A tyrosine on a loop, just ahead of a short helical turn, is the landmark of this site on a WxcM-like domain-containing protein from an Acidobacteriota bacterium. Histidines, arginines and a glutamate make up much of its surroundings. The binder was an antibody Fv, numbered here sequentially along each chain. Every structure and binding effect described below is a computer prediction, with no measurement behind it.

Target: MSLNETRWIDIRHNDDARGTLTALEGDEFPFPVRRIFYMHGVPPGGERGAHAHRHTQQCLIAVAGAFRVDLSDGAATTTYVLDDPNRALYLPVMTWAHLRDFLPGTVALALCDTVYNPAHVVRSWDEYRRLVQETTSTR

Starting antibody: VH: EVQLVESGGGLVQPGGSLRLSCAASEITDDNDFYRWVRQAPGKGLEWVSDILEDVIIGYADSVKGRFSISRDNSKNTMYLQMSDLRAEDTAVYYCARWVSTSDDKSVVWGQGTTVTVSS VL: DIQMTQSPASLSASVGDRVTISCQASQDVGNNLNWYQHKPGRAPKLLIFDIDILATGVPSRFSGSGSGTHFTLTISSLQPEDIATYYCLQEESLPHTFGGGTKVEIK

Predicted complex (target, then binder):
């Protein structure tokens, strides 16, 4: 709900002459993973997102390449650059997210704690702001 | 406002094939979620298949291996290819699309197309 | 597969009555529970999604409640146009499954 809960998660990894192995296991992750998806082959100028999820926590990882993500809580917006496969960006529920500026060859990975349900996606900015105000008011 | 029109239903013998189409009246976003639902005579609604953009989500157990959902974004049309049709596939088939705009959170349905499988 | 059991299978009530329809899931379905209205000769209509959120254009006499495995659709004051069969749908697990339906009639 609030951007102050957004954070980087450093992912344990091991480097040697064969390359890097990066792993997330057990209690290292902030939620049980129910869905994984990844975006690749995004054309120049392509964008993804511009929505929020009512019930889904997410982690985003640039497993190859780089992209930007704009996060909003309805009042403030913060831009993050994802370019490190050993770091995840945690998005709490009801975080408005917009992904842009994908470099060629980028693979953006998303880890989610729910299965996909189109009814849980808020695609209207005006509706998003209304929902965020209602939640804050009802504390 | 998006409208959906199903077509391709008809009478077919057991073991036959049909391809159902679901054409949308307006250009849709790549993030669109489409669904097939059917109702056999005297029965309730049965979920058949979903597709998210061009990624197949799944199929009902009763049609797995025989039906294939797909989308053609250039024609703004979703398809249900039905093979090895059986008497129990006789139903009205509806397509559905999620709508989520600033003023509209709903599901748009077609009017239905009837498939009859009879020897 | 998650089995969805609706009760009652049918009911008759008078105009103005409060009507309650229940839906029981064989497993926890989280927030992935919708309600549909289906009138003969017409396409189904989404009434409620996410357990308790009314779809656009649905009258406020409809409400949803529940959690986990047990869910309820309520019509606070039955109207003649509410004659239909009502279905719950779970979208937590594949295959997605409808309940068996509840036919609502006017006495």

In the starting model, heavy Phe33 and Leu52 rested against that tyrosine, the target's Tyr116. Heavy Trp98 covered the helical Pro118 and Ala119, while the light chain reached Asn117, His55, His120 and Arg34. Each mutant carried a single mutation and was compared with the parent sequence, meaning the best design up to that point.

Light Glu92→Phe, in CDR-L3, came out behind in the prediction. The glutamate had formed a salt bridge with Arg34 on a target strand, and the mutant could not be placed on the target with confidence. A phenyl ring has no negative charge to offer an arginine, so the missing ion pair was the likely cost.

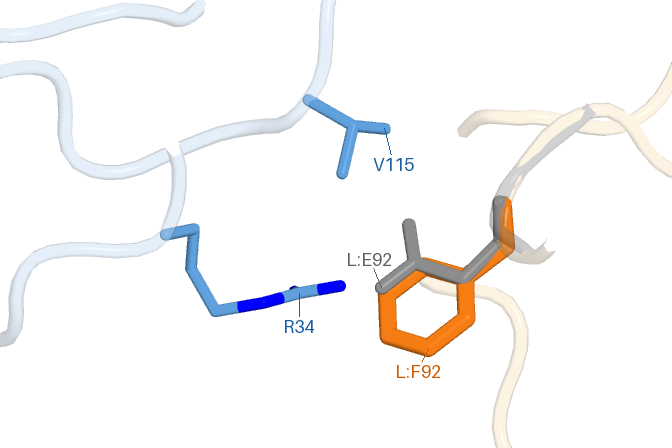
Light Glu92→Phe laid onto the parent's pose near the target's Arg34 and Val115, with the old side chain in gray, the new one in orange and target residues in blue. The close-ups each come from a single predicted structure, whose polar contacts are dashed; a bond that most other predictions lack is treated as absent in the text.

Predicted affinity decreased with light Asp50→Thr. This CDR-L2 aspartate had hydrogen-bonded to the target's His55 and His120 and nestled against both, whereas threonine left the pose uncertain. A carboxylate is a good partner for histidine rings, and a neutral hydroxyl on a branched side chain probably could not stand in for it.

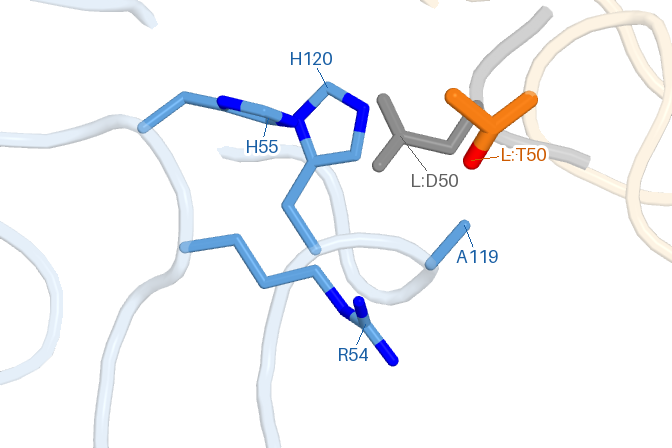
Light Asp50→Thr beside the target's Arg54, His55, Ala119 and His120.

Heavy Phe33→Val, in CDR-H1, made a poorer predicted binder. The phenylalanine had lain against the target's Tyr116 and Pro118, and no reliable pose emerged without it. Valine presumably gave up the ring's broad contact while bringing no other way to engage those residues.

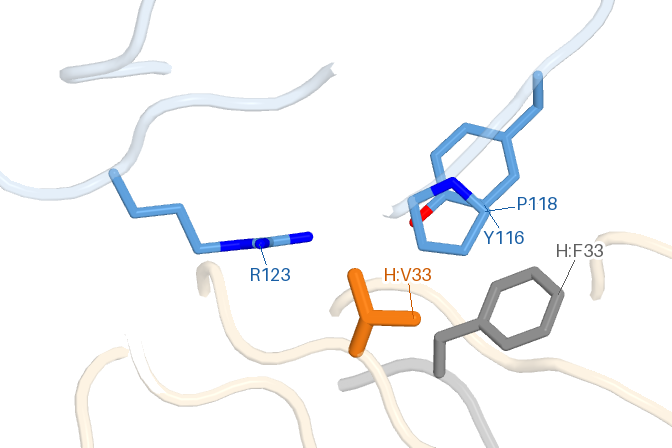
Heavy Phe33→Val with the target's Tyr116, Pro118 and Arg123.

The charge reversal heavy Lys105→Glu also lowered predicted affinity. From CDR-H3, the lysine had leaned on the target's helical Glu127 and formed a salt bridge with it. The mutant's placement was doubtful, but two carboxylates facing each other would be expected to repel.

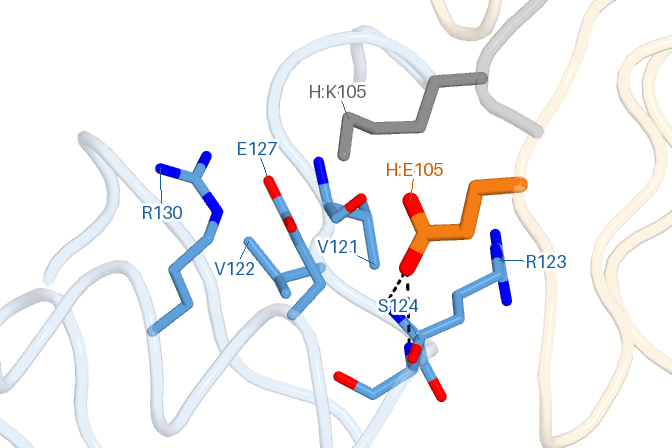
Heavy Lys105→Glu near the target's Val121, Arg123, Ser124, Glu127 and Arg130.

Light Asn31→Pro, in CDR-L1, left the prediction about level. Proline kept the asparagine's packing against the target's His55. The backbone hydrogen bond to His120 disappeared, as did the packing of light Asp50 on that histidine, which suggests those particular contacts were dispensable. The parent sequence stayed as it was.

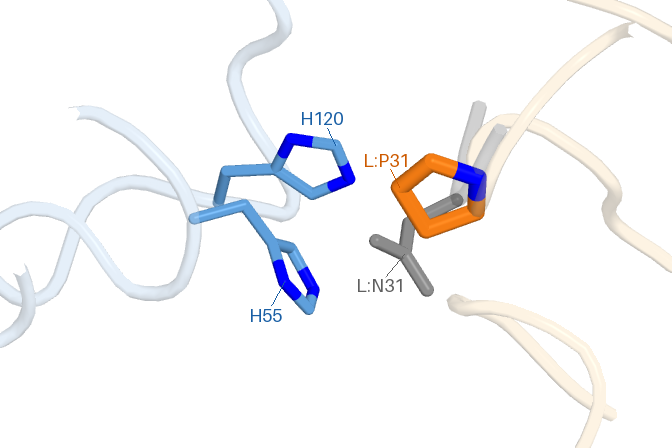
Light Asn31→Pro next to the target's His55 and His120.

With heavy Val107→Trp, in CDR-H3, predicted affinity increased sharply. Neither side chain touched the target consistently. In fact, heavy Trp98 lost its packing on the target's Pro118, and light Asn32 and Asp50 lost their hydrogen bonds to His120, so the contacts did not explain the gain. The large indole may have braced CDR-H3 or the junction of the heavy and light domains, though that is conjecture. This mutant became the parent sequence.

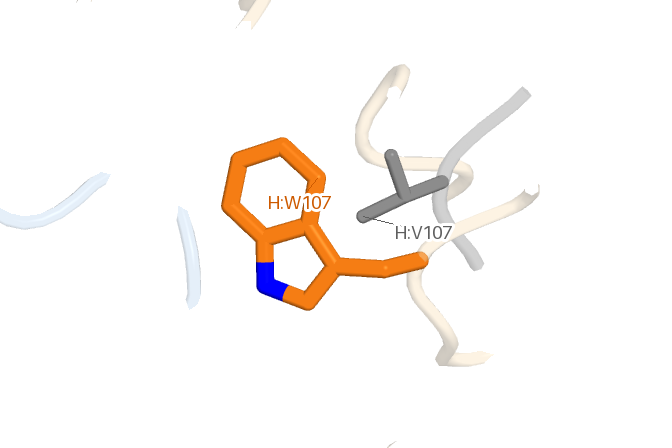
Heavy Val107→Trp, with no target residue close enough to be drawn.

On that background, light Phe49→Asn came out far behind in the prediction. Although it belongs to the framework, the phenylalanine had pressed against the target's Ala119, and the asparagine version had no dependable pose. An alanine's methyl group suits a nonpolar face, which a small polar amide would struggle to supply.

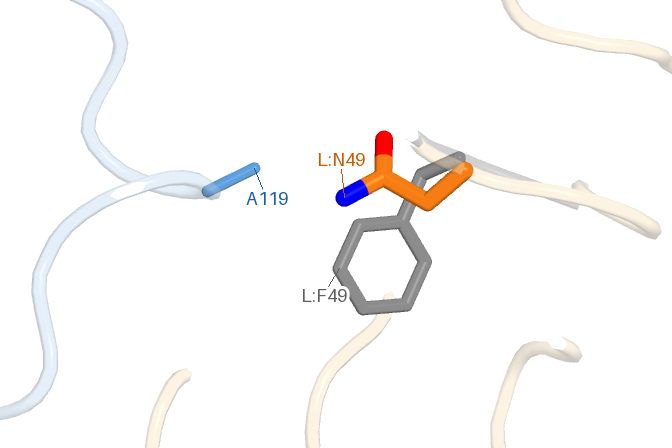
Light Phe49→Asn opposite the target's Ala119.

Light Phe49→Tyr was a much poorer predicted binder too. Tyrosine still packed on the target's Ala119, so the contacts gave no clear reason. The added hydroxyl may have been crowded or left without a partner. Taken together, the asparagine and tyrosine results hinted that this spot preferred a wholly nonpolar ring.

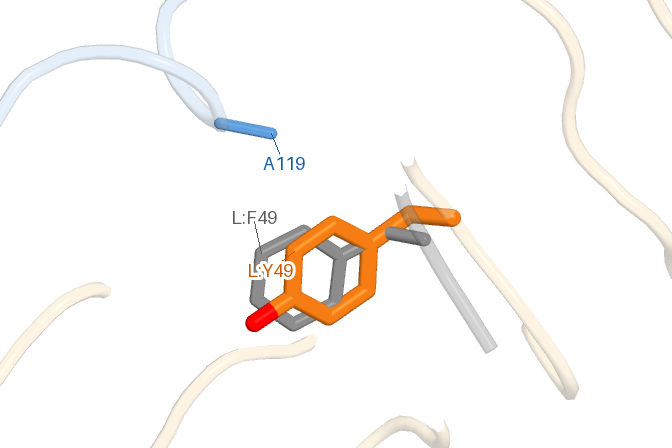
Light Phe49→Tyr facing the target's Ala119.

Predicted affinity fell steeply for light Asp50→Tyr. In the parent sequence, the aspartate hydrogen-bonded to the target's His55 and touched both His55 and His120. With tyrosine, the complex could not be modelled convincingly. Since a small hydroxyl-bearing residue and a large one had both done worse, the compact carboxylate itself seemed to be what the histidines favored.

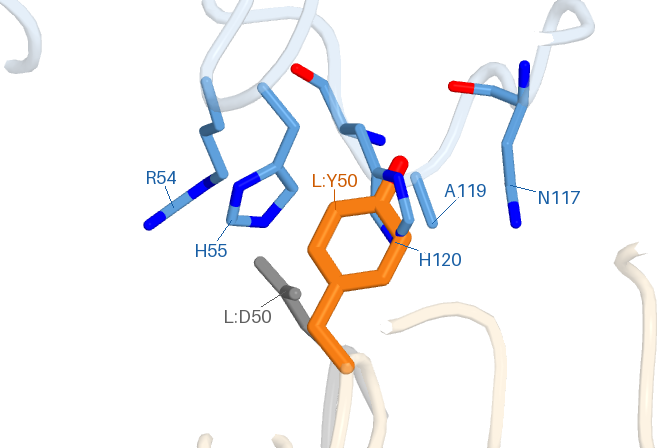
Light Asp50→Tyr laid onto the parent's pose among the target's Arg54, His55, Asn117, Ala119 and His120.

Heavy Asn31→Ser made no real difference to predicted binding. This CDR-H1 asparagine only grazed the target's Arg123 in the parent sequence, and the shorter serine made no lasting contact. There was apparently little to lose, and the mutation was not kept.

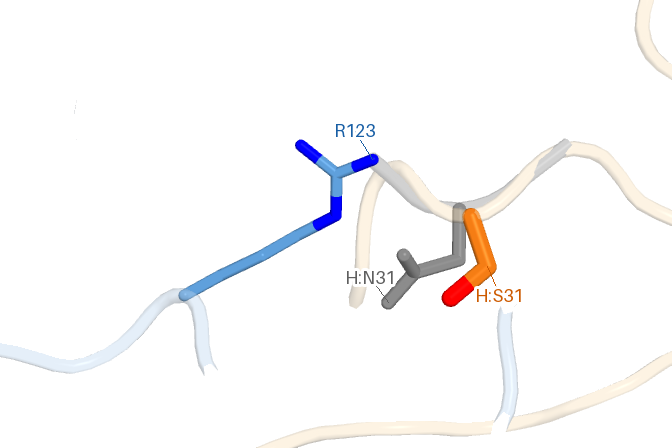
Heavy Asn31→Ser near the target's Arg123.

For heavy Asp103→Glu, in CDR-H3, predicted affinity was essentially unchanged. Neither acid held a steady contact with the target. An extra methylene preserved the charge without securing a salt bridge to the target's nearby Arg130, so the aspartate remained.

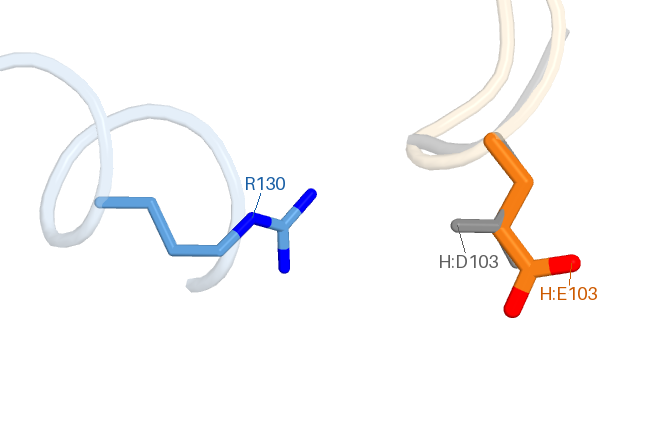
Heavy Asp103→Glu and the target's Arg130.

Next door, heavy Ser102→His landed well behind the parent sequence in the prediction. The serine had just brushed the target's Ser124, Glu127 and Arg130, and histidine left the binding mode unresolved. A light contact can still mean close quarters, and the imidazole ring may simply have been too bulky for the gap.

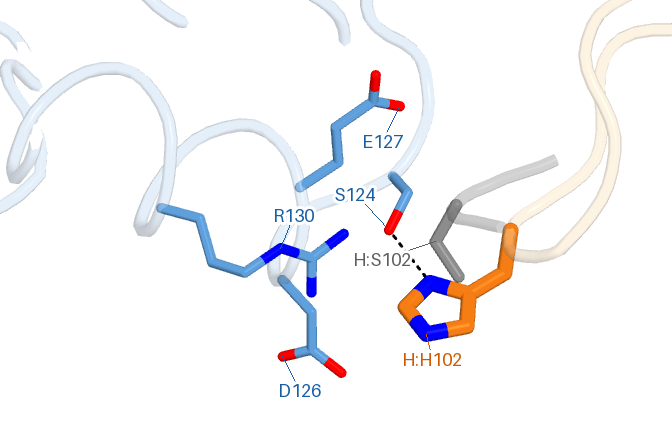
Heavy Ser102→His by the target's Ser124, Asp126, Glu127 and Arg130.

Light Asn32→Asp, in CDR-L1, brought a large decrease in predicted affinity. The asparagine had hydrogen-bonded to the target's Asn117, while the aspartate mutant yielded no trustworthy pose. The two side chains have nearly the same shape, but aspartate cannot normally donate a hydrogen bond. It would also add negative charge to a patch already served by light Asp50 and Glu91, and either effect could have been responsible.

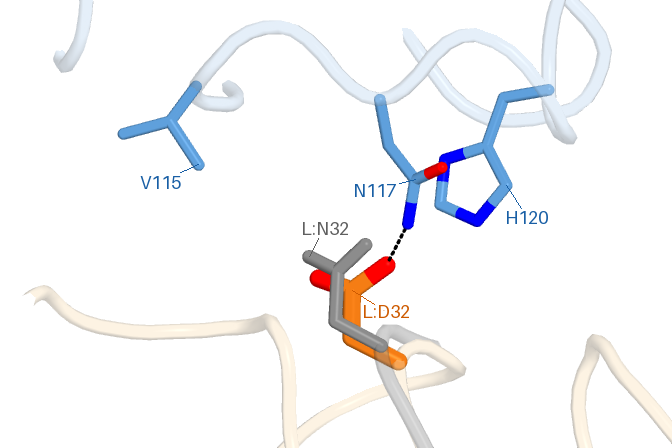
Light Asn32→Asp beside the target's Val115, Asn117 and His120.

Heavy Ser102→Gly came out roughly even in the prediction. Of the serine's faint contacts, glycine retained only a glancing one with the target's Glu127. Salt bridges appeared elsewhere, from heavy Asp103 to the target's Arg130 and from light Asp50 to its Arg54, but brought no net benefit. Tolerance of glycine alongside the penalty for histidine pointed to a size limit here. Serine stayed in the parent sequence.

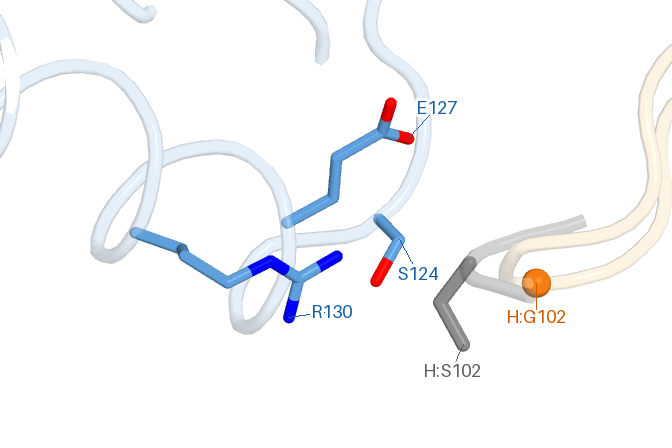
Heavy Ser102→Gly near the target's Ser124, Glu127 and Arg130.

Heavy Lys105→Asn gave a far poorer predicted binder. The lysine's salt bridge to the target's Glu127 was impossible for a short, neutral amide, and the pose became uncertain. Removing the charge had now hurt, as reversing it had earlier, suggesting that the position needed a positive group with enough reach.

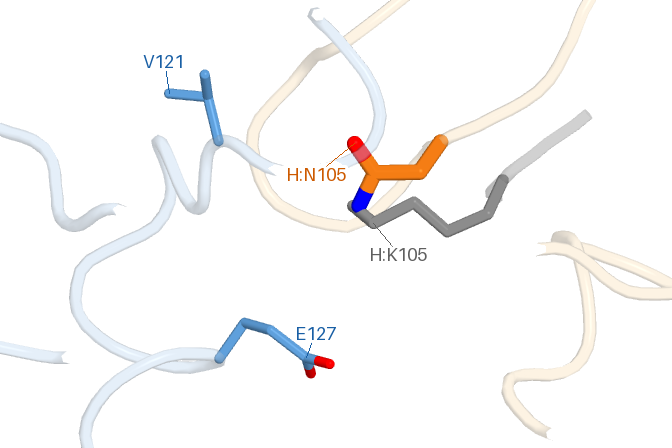
Heavy Lys105→Asn with the target's Val121 and Glu127.

Heavy Phe33→Asp came out far ahead in the prediction. In the parent sequence, the phenylalanine packed only on the target's Pro118. Aspartate kept that contact and both packed against and hydrogen-bonded to Tyr116. CDR-H2 joined in, with heavy Glu53 and Ile56 settling on Tyr116 and Glu53 forming a salt bridge to the target's Arg35.

A carboxylate is a natural acceptor for a tyrosine hydroxyl, and the smaller side chain may have let CDR-H2 draw closer. Valine was also small and had done worse, albeit before heavy Trp107 was present, so the polar interaction probably mattered more than size alone. The mutation was carried forward.

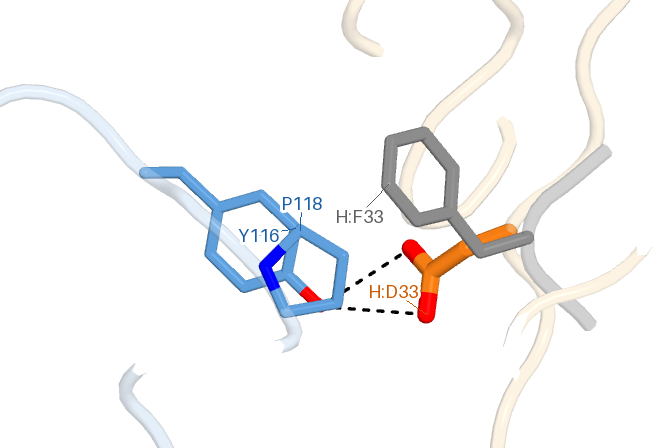
Heavy Phe33→Asp against the target's Tyr116 and Pro118.

The best design overall combined heavy Val107→Trp and Phe33→Asp with the original light chain, and it was a much better predicted binder than the starting antibody.

Final antibody: VH: EVQLVESGGGLVQPGGSLRLSCAASEITDDNDDYRWVRQAPGKGLEWVSDILEDVIIGYADSVKGRFSISRDNSKNTMYLQMSDLRAEDTAVYYCARWVSTSDDKSWVWGQGTTVTVSS VL: DIQMTQSPASLSASVGDRVTISCQASQDVGNNLNWYQHKPGRAPKLLIFDIDILATGVPSRFSGSGSGTHFTLTISSLQPEDIATYYCLQEESLPHTFGGGTKVEIK

Its interface was modelled with confidence. Heavy Trp107 now packed on the target's Pro118, and heavy Trp98 again covered that proline while hydrogen-bonding to its backbone. Light Asp50 once more hydrogen-bonded to both target histidines.

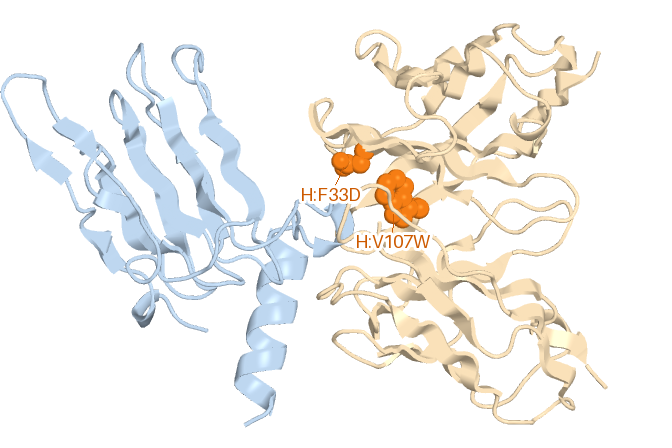
The final complex, with the target in pale blue, the antibody in pale orange and the side chains that differ from the start as orange spheres.

For this target, the predictions favored giving Tyr116 a small hydrogen-bond acceptor, aspartate at heavy 33, with heavy Leu52, Glu53 and Ile56 packed around the target's ring. Over the target's Pro118 and Ala119, they favored tryptophan at heavy 107 and phenylalanine at light 49. Heavy Trp98 sat there too, though it was never varied.

Around that center, the models preferred matched polar partners: aspartate at light 50 for the target's His55 and His120, a neutral amide at light 32 for Asn117, glutamate at light 92 for Arg34, and lysine at heavy 105 for Glu127. Heavy 31, heavy 103 and light 31 tolerated the substitutions tried. The changes to avoid, going by the predictions, were removing those matched charges, adding an acid at light 32, putting a polar group on light 49, using valine at heavy 33, and placing a bulky side chain at heavy 102.